How does a small protein hold on to a surface that is mostly polar? The site considered here, on a DUF503 domain-containing protein from Bacillota, is rich in lysines and glutamates, with only a few hydrophobic residues among them. Water already solvates the charged groups well, so a binder has to make up for the water it displaces.

The target sequence, which may be one domain of the protein, is: MFVGICEATFRAEWVSSLKEKRMVVKSLVEKTRHKFNASVAEVDRQEEHKMLVVGFACVSNEKSHAERMLQHILDFMEKSTEAELISAEYEVY

The starting design, a minibinder of 91 residues, is: NIEEKLKKLAKKATEKFLEDLEELGPEEALRNFLDAFMDAEEELEEEYDEESPEGKKVLKLFFRTDYRVMMAVYKYLDELEEEEEEEEHHH

Here is the predicted structure of the unmutated complex.
């Protein structure tokens, strides 16, 4: 069994409050959870209104499939928000 | 005209969401709205080659439209929660 994890950092330059940031994060997380069979949550920098760090995980019986799923999820997230993807770091165990 | 079609779809989805919100509550209404978004995405991916220039343009426009609707939906839901709290603490 392989477990893929990824931490993606987004920048929402237009956001001016933590309440507005939380709406951006909530929309992104809920859409991603609904689209994929994956665990998704904001995992860091919750106090910063312009930065979102979203973590997600998937499981597979093949390492290459887990890697492709992580990339598909990341591509979906980038399309699904106006926040800019700054970096993404992933690992498959 | 694909932009006009997407605007019509967004309007119908928003109207359905508001009906579901009143009848079923916010969690089920949002679930149904997300289901409709996924169905629409699948239809577009069957009609357009996502690797083609035309397909990339259509899907980008679709996701941008959906994002704007989703932000409006969450903003509205948040305003409703604030109104319910005020009514519970009336004076």
């Amino acid at each position: 069994m392989f477990v893929g994890i990824c931490e993606a950092t987004f920048r929402a330059e237009w956001v001016s409050s933590l309440k507005e940031k939380r709406m951006v994060v909530k929309s992104l997380v809920e859409k991603t959870r609904h689209k994929f069979n994956a665990s998704v949550a904001e995992v860091d920098r919750q106090e910063e209104h312009k930065m979102l760090v979203v973590g997600f995980a998937c499981v597979s019986n093949e390492k290459s499939h887990a890697e492709r799923m992580l990339q598909h999820i990341l591509d979906f997230m980038e399309k699904s928000t106006e926040a800019e993807l700054i970096s993404a770091e992933y690992e498959v165990y | 005209n694909i932009e006009e079609k997407l605007k019509k779809l967004a309007k119908k989805a928003t109207e359905k969401f508001l009906e579901d919100l009143e009848e079923l509550g916010p969690e089920e209404a949002l679930r149904n709205f997300l289901d409709a978004f996924m169905d629409a995405e699948e239809e577009l991916e069957e009609e357009y080659d996502e690797e083609s220039p035309e397909g990339k343009k259509v899907l980008k426009l679709f996701f941008r439209t959906d994002y704007r609707v989703m932000m409006a939906v969450y903003k509205y839901l948040d305003e409703l929660e604030e109104e319910e709290e005020e009514e519970e603490h009336h004076h």

All structures and outcomes below are computed predictions, and none has been tested by experiment. At each step a script mutates the best design so far, called the parent sequence, and the variant is compared with it. The starting design cannot be placed on the target with confidence.

## Step 1: F37Y and F63D

With F37Y in the binder's helix 2 and F63D in helix 3, the design ranks worse. One mutation adds a hydroxyl to a ring, and the other replaces a ring with a small acid. Neither design has a reliable binding mode, so contacts cannot explain the difference. The starting design remains the parent sequence.

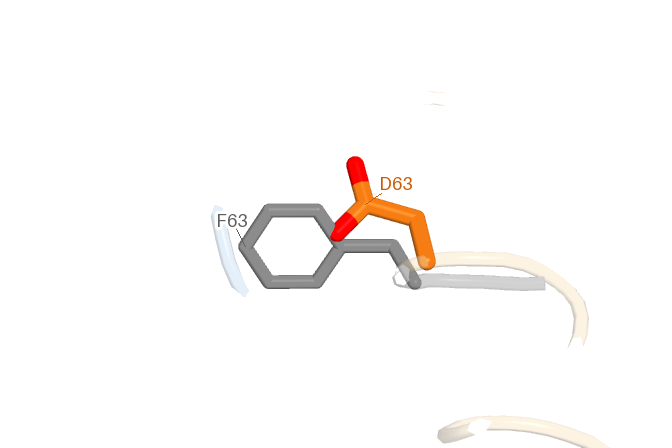
F63D with the old binder laid onto the new pose, the old side chain gray and the new one orange; target residues are blue in close-ups, though none is near enough to appear here. Here and below, any dashes link polar atoms that lie close in one sampled model; a bond that most other predictions lack is treated as absent in the text.

## Step 2: L34M

L34M, in helix 2, is predicted to be beneficial and is carried forward. The binder now has a defined position, with Met34 against the target's Glu30, Lys31 and His34. Even charged side chains offer nonpolar carbon atoms to pack against, and flexible, unbranched methionine may fit among them more easily than leucine.

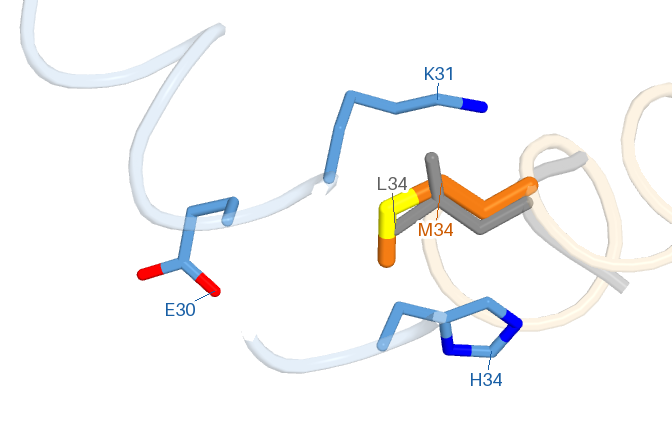
L34M with target residues Glu30, Lys31 and His34.

## Step 3: E50R and D66Y

The pair E50R and D66Y ranks far worse and is discarded. The binder's Glu50 lies in a loop with no lasting target contact, but Asp66 on helix 3 forms a salt bridge with target Lys31. The variant can no longer be placed reliably. Losing that bridge is the likelier cause, although the two mutations are not tested separately.

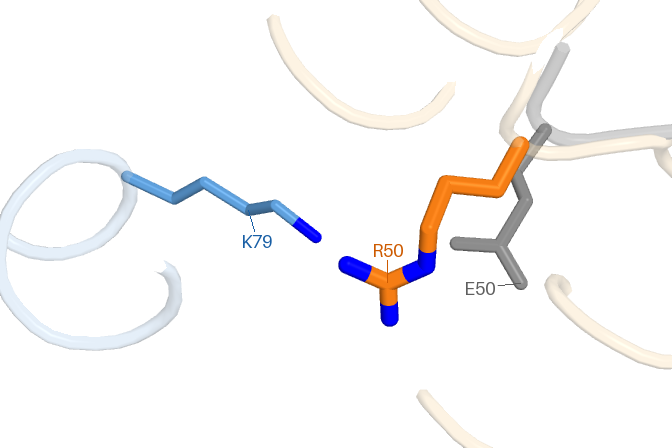
E50R and target Lys79, with the variant laid onto the earlier design's pose.

## Step 4: F63V

F63V is predicted to be strongly deleterious. In the parent sequence, Phe63 rests against the target's Phe76 and Lys79, whereas with valine the binding mode becomes uncertain. Both residues are hydrophobic, so the ring's size and reach probably matter, and valine is also less suited to a helix. Phe63 stays.

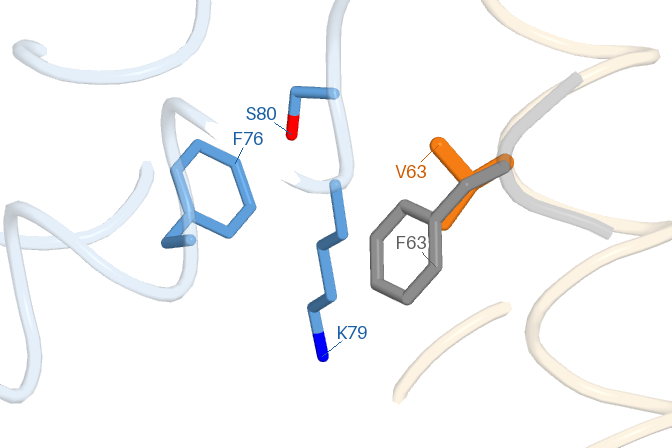
F63V beside the target's Phe76, Lys79 and Ser80.

## Step 5: R64Q and Y67E

With R64Q and Y67E, both in helix 3, the modelled interface improves greatly, and both are kept. Binder Arg64 only grazes target Glu82, while Gln64 packs against it. Tyr67 lies on the target's loop residues Thr81 and Glu82; its replacement, Glu67, still packs against Thr81 and adds hydrogen bonds to that residue and to the backbone of Glu82. Elsewhere, binder Phe63 gains contact with target Ser80, and binder Tyr74 loses target Ser27.

Glu67 brings a negative charge close to that of target Glu82, which is normally unfavorable. A carboxylate is a strong hydrogen bond acceptor, however, and the new bonds may outweigh the repulsion. This step alone cannot divide the credit between the mutations.

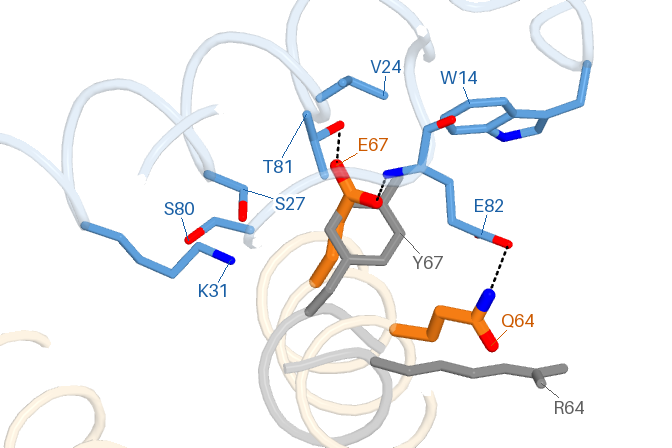
Y67E and R64Q among target residues including Ser80, Thr81 and Glu82.

## Step 6: Y74F

Y74F is expected to enhance affinity and joins the parent sequence. On helix 3, Tyr74 contacts the target's Lys26 and Glu30. Phe74 keeps both and adds Ser27, while binder Asp78 gains a salt bridge to target Lys26. Removing the hydroxyl plausibly lets the ring settle more closely against the target helix.

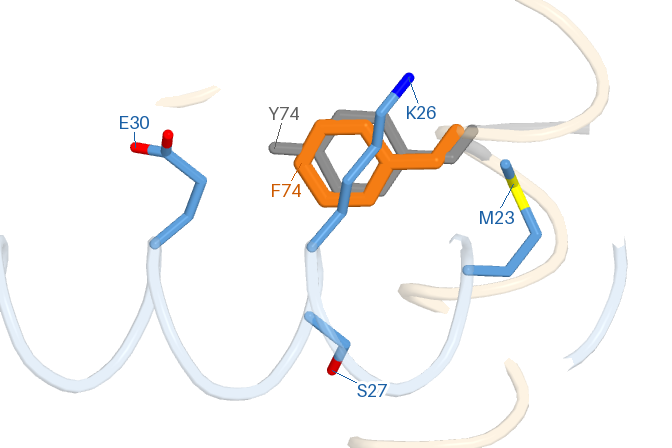
Y74F with target Met23, Lys26, Ser27 and Glu30.

## Step 7: Q64R

The reversion Q64R is predicted to be neutral, so Gln64 stays. Arginine exchanges glutamine's hydrogen bond to target Glu82 for a salt bridge, and binder Glu45 gains one with target Lys79. Exposed ion pairs often bring little net benefit. Since either residue serves at position 64, Y67E probably accounts for the gain in step 5.

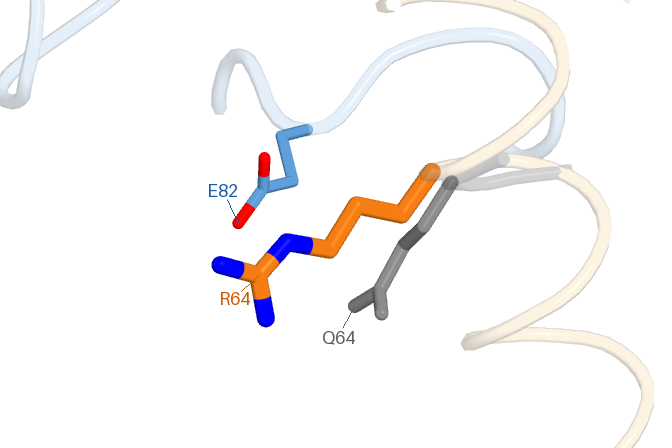
Q64R next to target Glu82.

## Step 8: E45R

E45R, in helix 2, ranks about the same and is not kept. In the parent sequence Glu45 has no stable partner on the target, and Arg45 puts a positive charge near target Lys79. Water and side-chain flexibility may soften the repulsion.

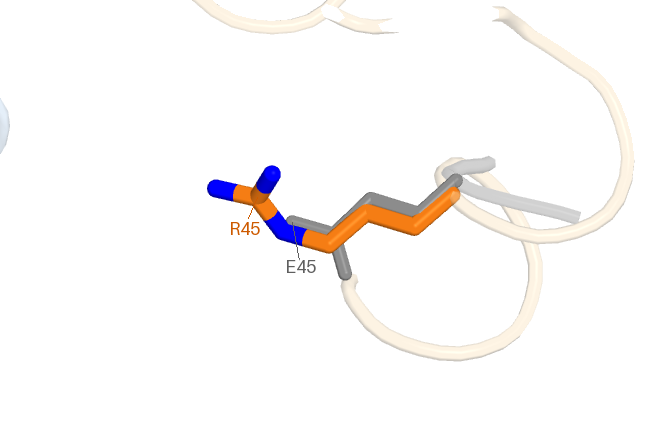
E45R, with no target residue close enough to draw.

## Step 9: M34L, E41D, F63V and R68Y

Under M34L, E41D, F63V and R68Y, the modelled interface deteriorates sharply, and all are dropped. Leu34 touches the same target residues as methionine, and Asp41 preserves the salt bridge to target Lys79. Position 63 shifts from the target's Lys79 and Ser80 to Ser80 and Thr81, and Tyr68 gives up arginine's bridge to target Glu82. Binder Phe37 and Met38 gain contact with target Lys31 as binder Met70 loses it.

Steps 2 and 4 make Leu34 and Val63 reasonable suspects, and the lost bridge may add to the cost.

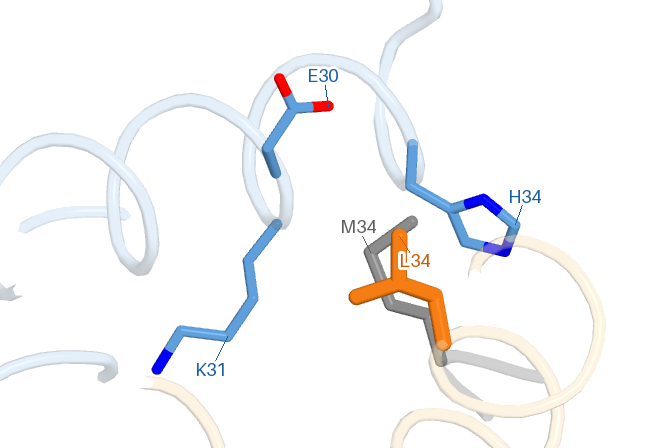
M34L against target Glu30, Lys31 and His34.

## Step 10: E28Q

E28Q is predicted to be harmless. Neither the acid nor the amide at this helix 2 position makes a persistent target contact, which fits the unchanged ranking. The parent sequence keeps Glu28.

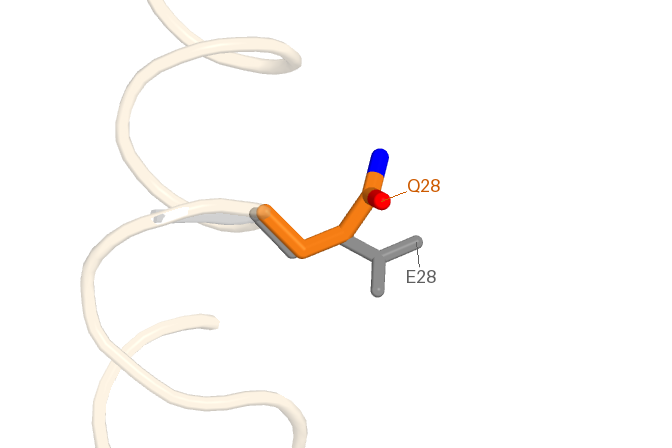
E28Q, with no target residue within drawing distance.

## Step 11: R31M, E41M, D78E and E82D

Together, R31M, E41M, D78E and E82D are expected to reduce affinity, and none is retained. Binder Arg31 packs against target His34, which Met31 only brushes. Met41 cannot keep the salt bridge to target Lys79, and shortening the binder's own Glu82 removes its bridge to target Lys19.

In return, binder Glu78 pairs with target Arg22 as well as Lys26, and binder Met38 meets target Lys35. The losses seem to outweigh these gains, but no single mutation can be blamed.

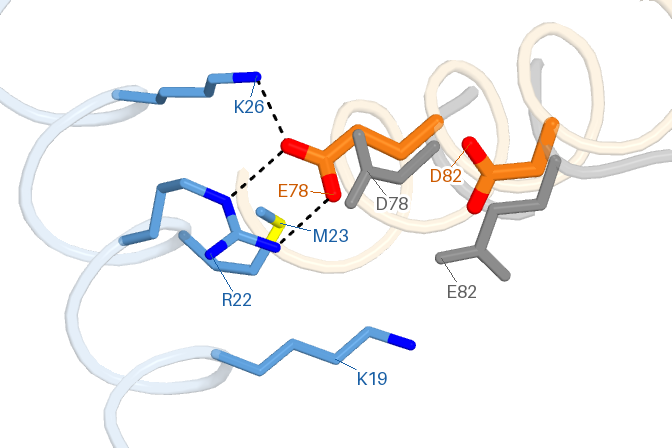
D78E and E82D with the target's Lys19, Arg22, Met23 and Lys26.

## Step 12: F63Y, Q64R, E67F and F74Y

The combination of F63Y, Q64R, E67F and F74Y ranks far worse, leaving the parent sequence unchanged. Phe67 spreads over the target's Trp14, Val24, Thr81 and Glu82 but cannot make glutamate's hydrogen bonds. Tyr63 loses target Ser80, Arg64 scarcely reaches target Glu82, and Tyr74 trades target Glu30 for Met23. Binder Glu41 switches from target Lys79 to Lys35, and Asp78 loses its bridge to target Lys26. The missing hydrogen bonds and the reversal of step 6 may both contribute.

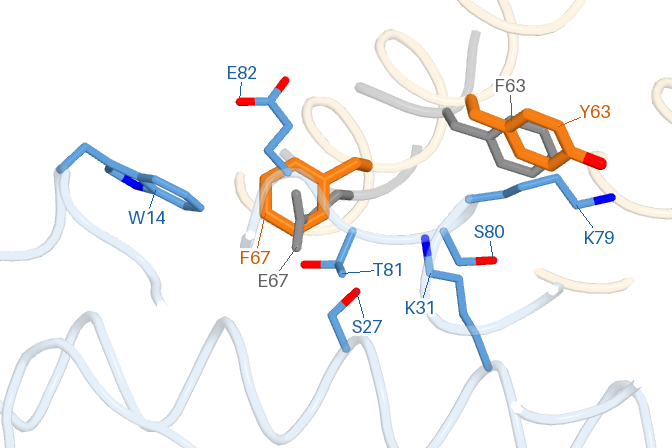
E67F and F63Y among target residues including Trp14, Lys79, Thr81 and Glu82.

## Step 13: F33L, F37M, Q64R and E88H

The set F33L, F37M, Q64R and E88H is predicted to be helpful, and all four enter the parent sequence. Only Arg64 engages the target steadily, again replacing a hydrogen bond to Glu82 with a salt bridge. That mutation alone is neutral in step 7, so the contacts do not explain the gain. Positions 33 and 37 in helix 2 might alter the binder's internal packing, but this is conjecture.

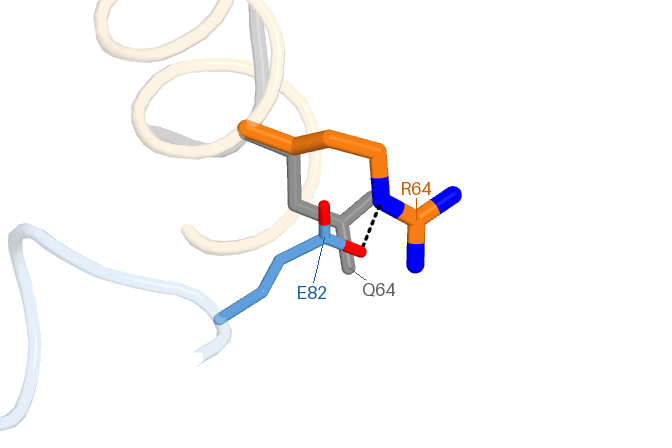
Q64R and the target's Glu82.

## Step 14: R31A, D35V, E67K and E82D

A variant carrying R31A, D35V, E67K and E82D is predicted to be very harmful to binding and is set aside. It has no dependable placement on the target. In the parent sequence, Arg31 packs against target His34, Asp35 hydrogen bonds to that histidine, and Glu67 holds the target loop, while binder Glu82 only skims target Lys19. Removing polar contacts from both helices at once could explain the result.

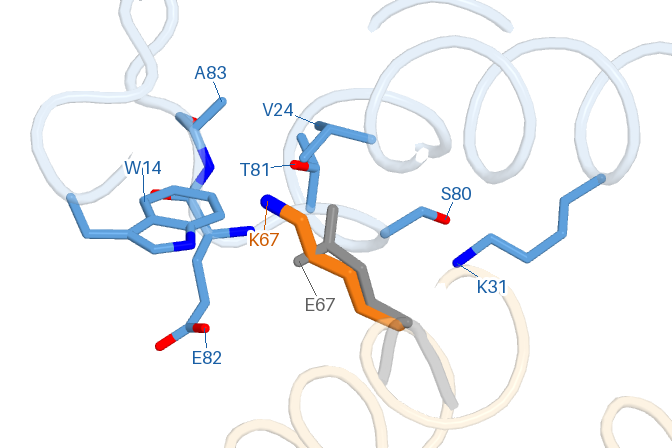
E67K, with the variant laid onto the earlier design's pose, near target residues including Trp14, Thr81 and Glu82.

## Step 15: R31K, K60R, E67F and M70F

R31K, K60R, E67F and M70F are together expected to reduce affinity greatly, and are not kept. Phe67 again substitutes packing for hydrogen bonds. Met70 contacts the target's Ser27 and Lys31, but Phe70 keeps only the lysine. Binder Lys31 hardly meets target His34, and position 60 has no regular target contact with either side chain. The bridges from Arg64 to target Glu82 and from Asp78 to target Lys26 also disappear, with Asp78 turning to target Lys19. The cost cannot be assigned to one mutation.

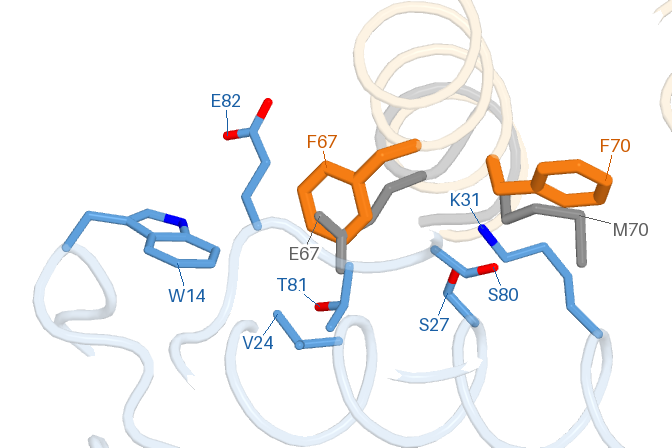
E67F and M70F with target residues including Trp14, Val24, Ser27, Lys31 and Thr81.

## Step 16: E67Q

E67Q ranks far worse, so Glu67 stays. Glutamine has nearly the shape of glutamate and removes the like-charge pairing with target Glu82. It keeps the hydrogen bond to that residue's backbone but loses the one to target Thr81. Farther along the helix, Met70 leaves target Ser27 and Asp78 moves from target Lys26 to Lys19. The carboxylate's bond to Thr81 may therefore help position the whole of helix 3.

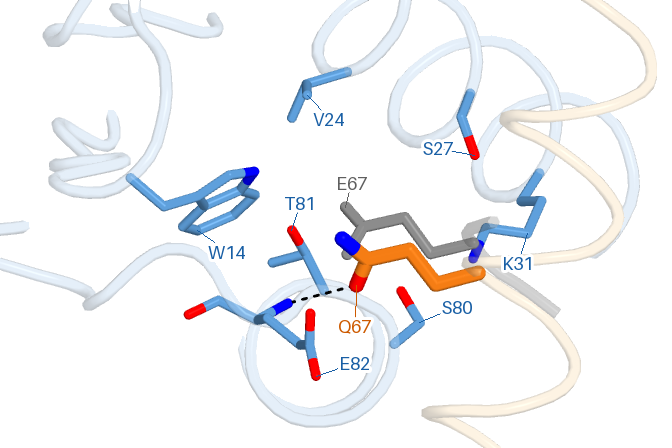
E67Q near target residues including Ser27, Thr81 and Glu82.

## Step 17: E67F

On its own, E67F is predicted to be deleterious and is rejected. The ring reaches the target's hydrophobic Trp14 and Val24, but the hydrogen bonds to the loop vanish, as do the bridges from Glu41 to target Lys79 and from Arg64 to target Glu82. Nonpolar packing may repay part of the loss, which would explain why the penalty is smaller than with glutamine.

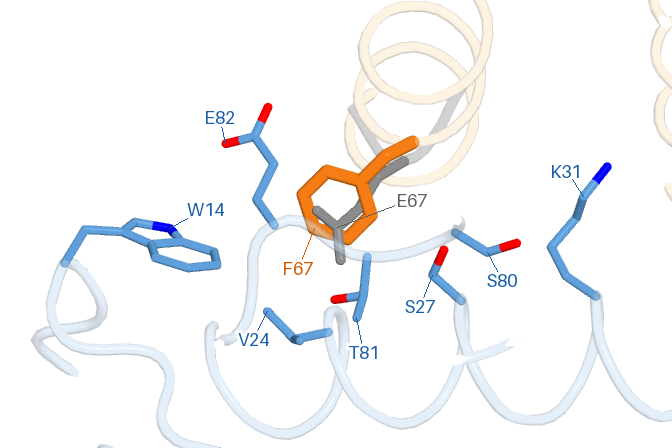
E67F with target residues including Trp14, Val24, Thr81 and Glu82.

## Step 18: R31Q and R68K

R31Q with R68K leaves the ranking essentially unchanged, and the parent sequence stands. Gln31 touches target His34 more lightly than arginine does, and Lys68 does not maintain the salt bridge to target Glu82. Both arginine contacts appear dispensable in this setting.

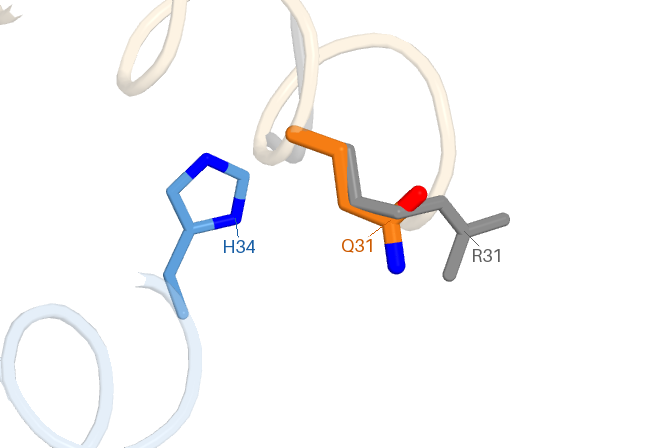
R31Q beside target His34.

## Step 19: E67R

With E67R, the modelled interface deteriorates severely, and the mutation is dropped. Arg67 forms a salt bridge with target Glu82 and a hydrogen bond to the backbone of target Lys79, but lacks glutamate's hydrogen bonds to the loop. Binder Arg64 and Glu41 lose their bridges, although Asp78 gains one to target Lys19. Matching the neighboring charge seems to matter less here than accepting the loop's hydrogen bonds.

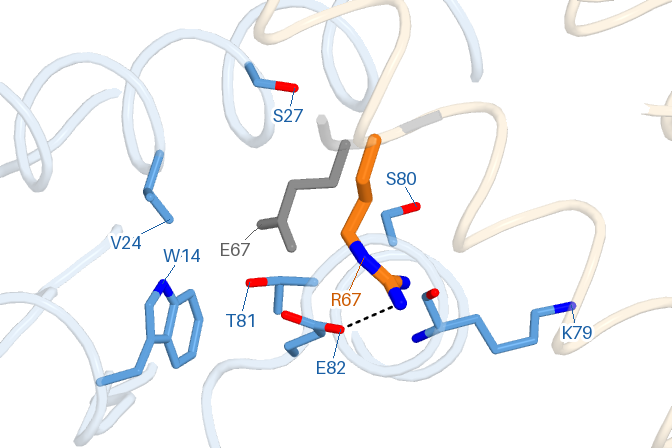
E67R among target residues including Lys79, Ser80, Thr81 and Glu82.

## What this target wants from a binder

The best design comes from step 13 and ranks far better than the start. It carries F33L, L34M, F37M, Y67E, Y74F and E88H, and its interface is predicted with confidence.

Its sequence is: NIEEKLKKLAKKATEKFLEDLEELGPEEALRNLMDAMMDAEEELEEEYDEESPEGKKVLKLFFRTDERVMMAVFKYLDELEEEEEEEHHHH

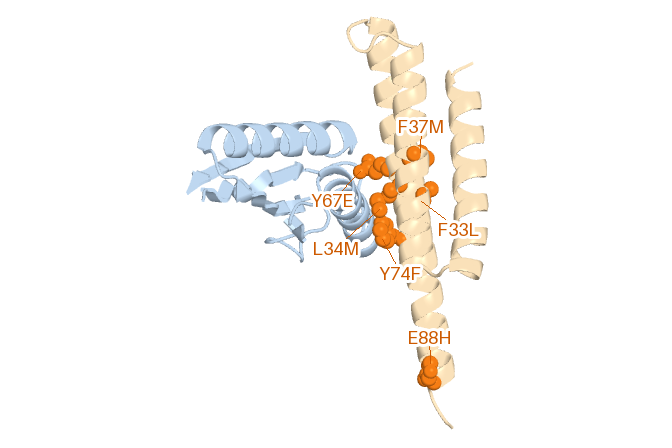
The final complex, with the target pale blue, the binder pale orange and the side chains that differ from the start shown as orange spheres.

The predictions most clearly favor glutamate at binder position 67, where it hydrogen bonds to target Thr81 and the backbone of Glu82 despite the nearby like charge. Glutamine, phenylalanine and arginine each rank worse there, and each lacks the bond to Thr81.

They also favor nonpolar side chains laid against the target's polar ones: methionine at 34 against target Glu30, Lys31 and His34, phenylalanine at 63 against target Lys79, and phenylalanine at 74 against target Lys26, Ser27 and Glu30. Binder Met70 covers target Ser27 and Lys31, and Met71 covers target Met23 and Val24, though neither is tested alone.

Around this packing, the binder's acids Glu41, Asp66 and Asp78 pair with target Lys79, Lys31 and Lys26 respectively, and Asp35 hydrogen bonds to target His34. These look worth keeping, but they are mutated only in combinations. Binder positions 31, 64 and 68 tolerate some other long polar residues, and the changes tried at 28 and 45 make little difference.

The predictions disfavor leucine at 34, valine at 63, tyrosine at 74 and probably the loss of the acid at 66. Most consistently, they disfavor trading the hydrogen bonds of Glu67 for more hydrophobic contact or a seemingly better charge match.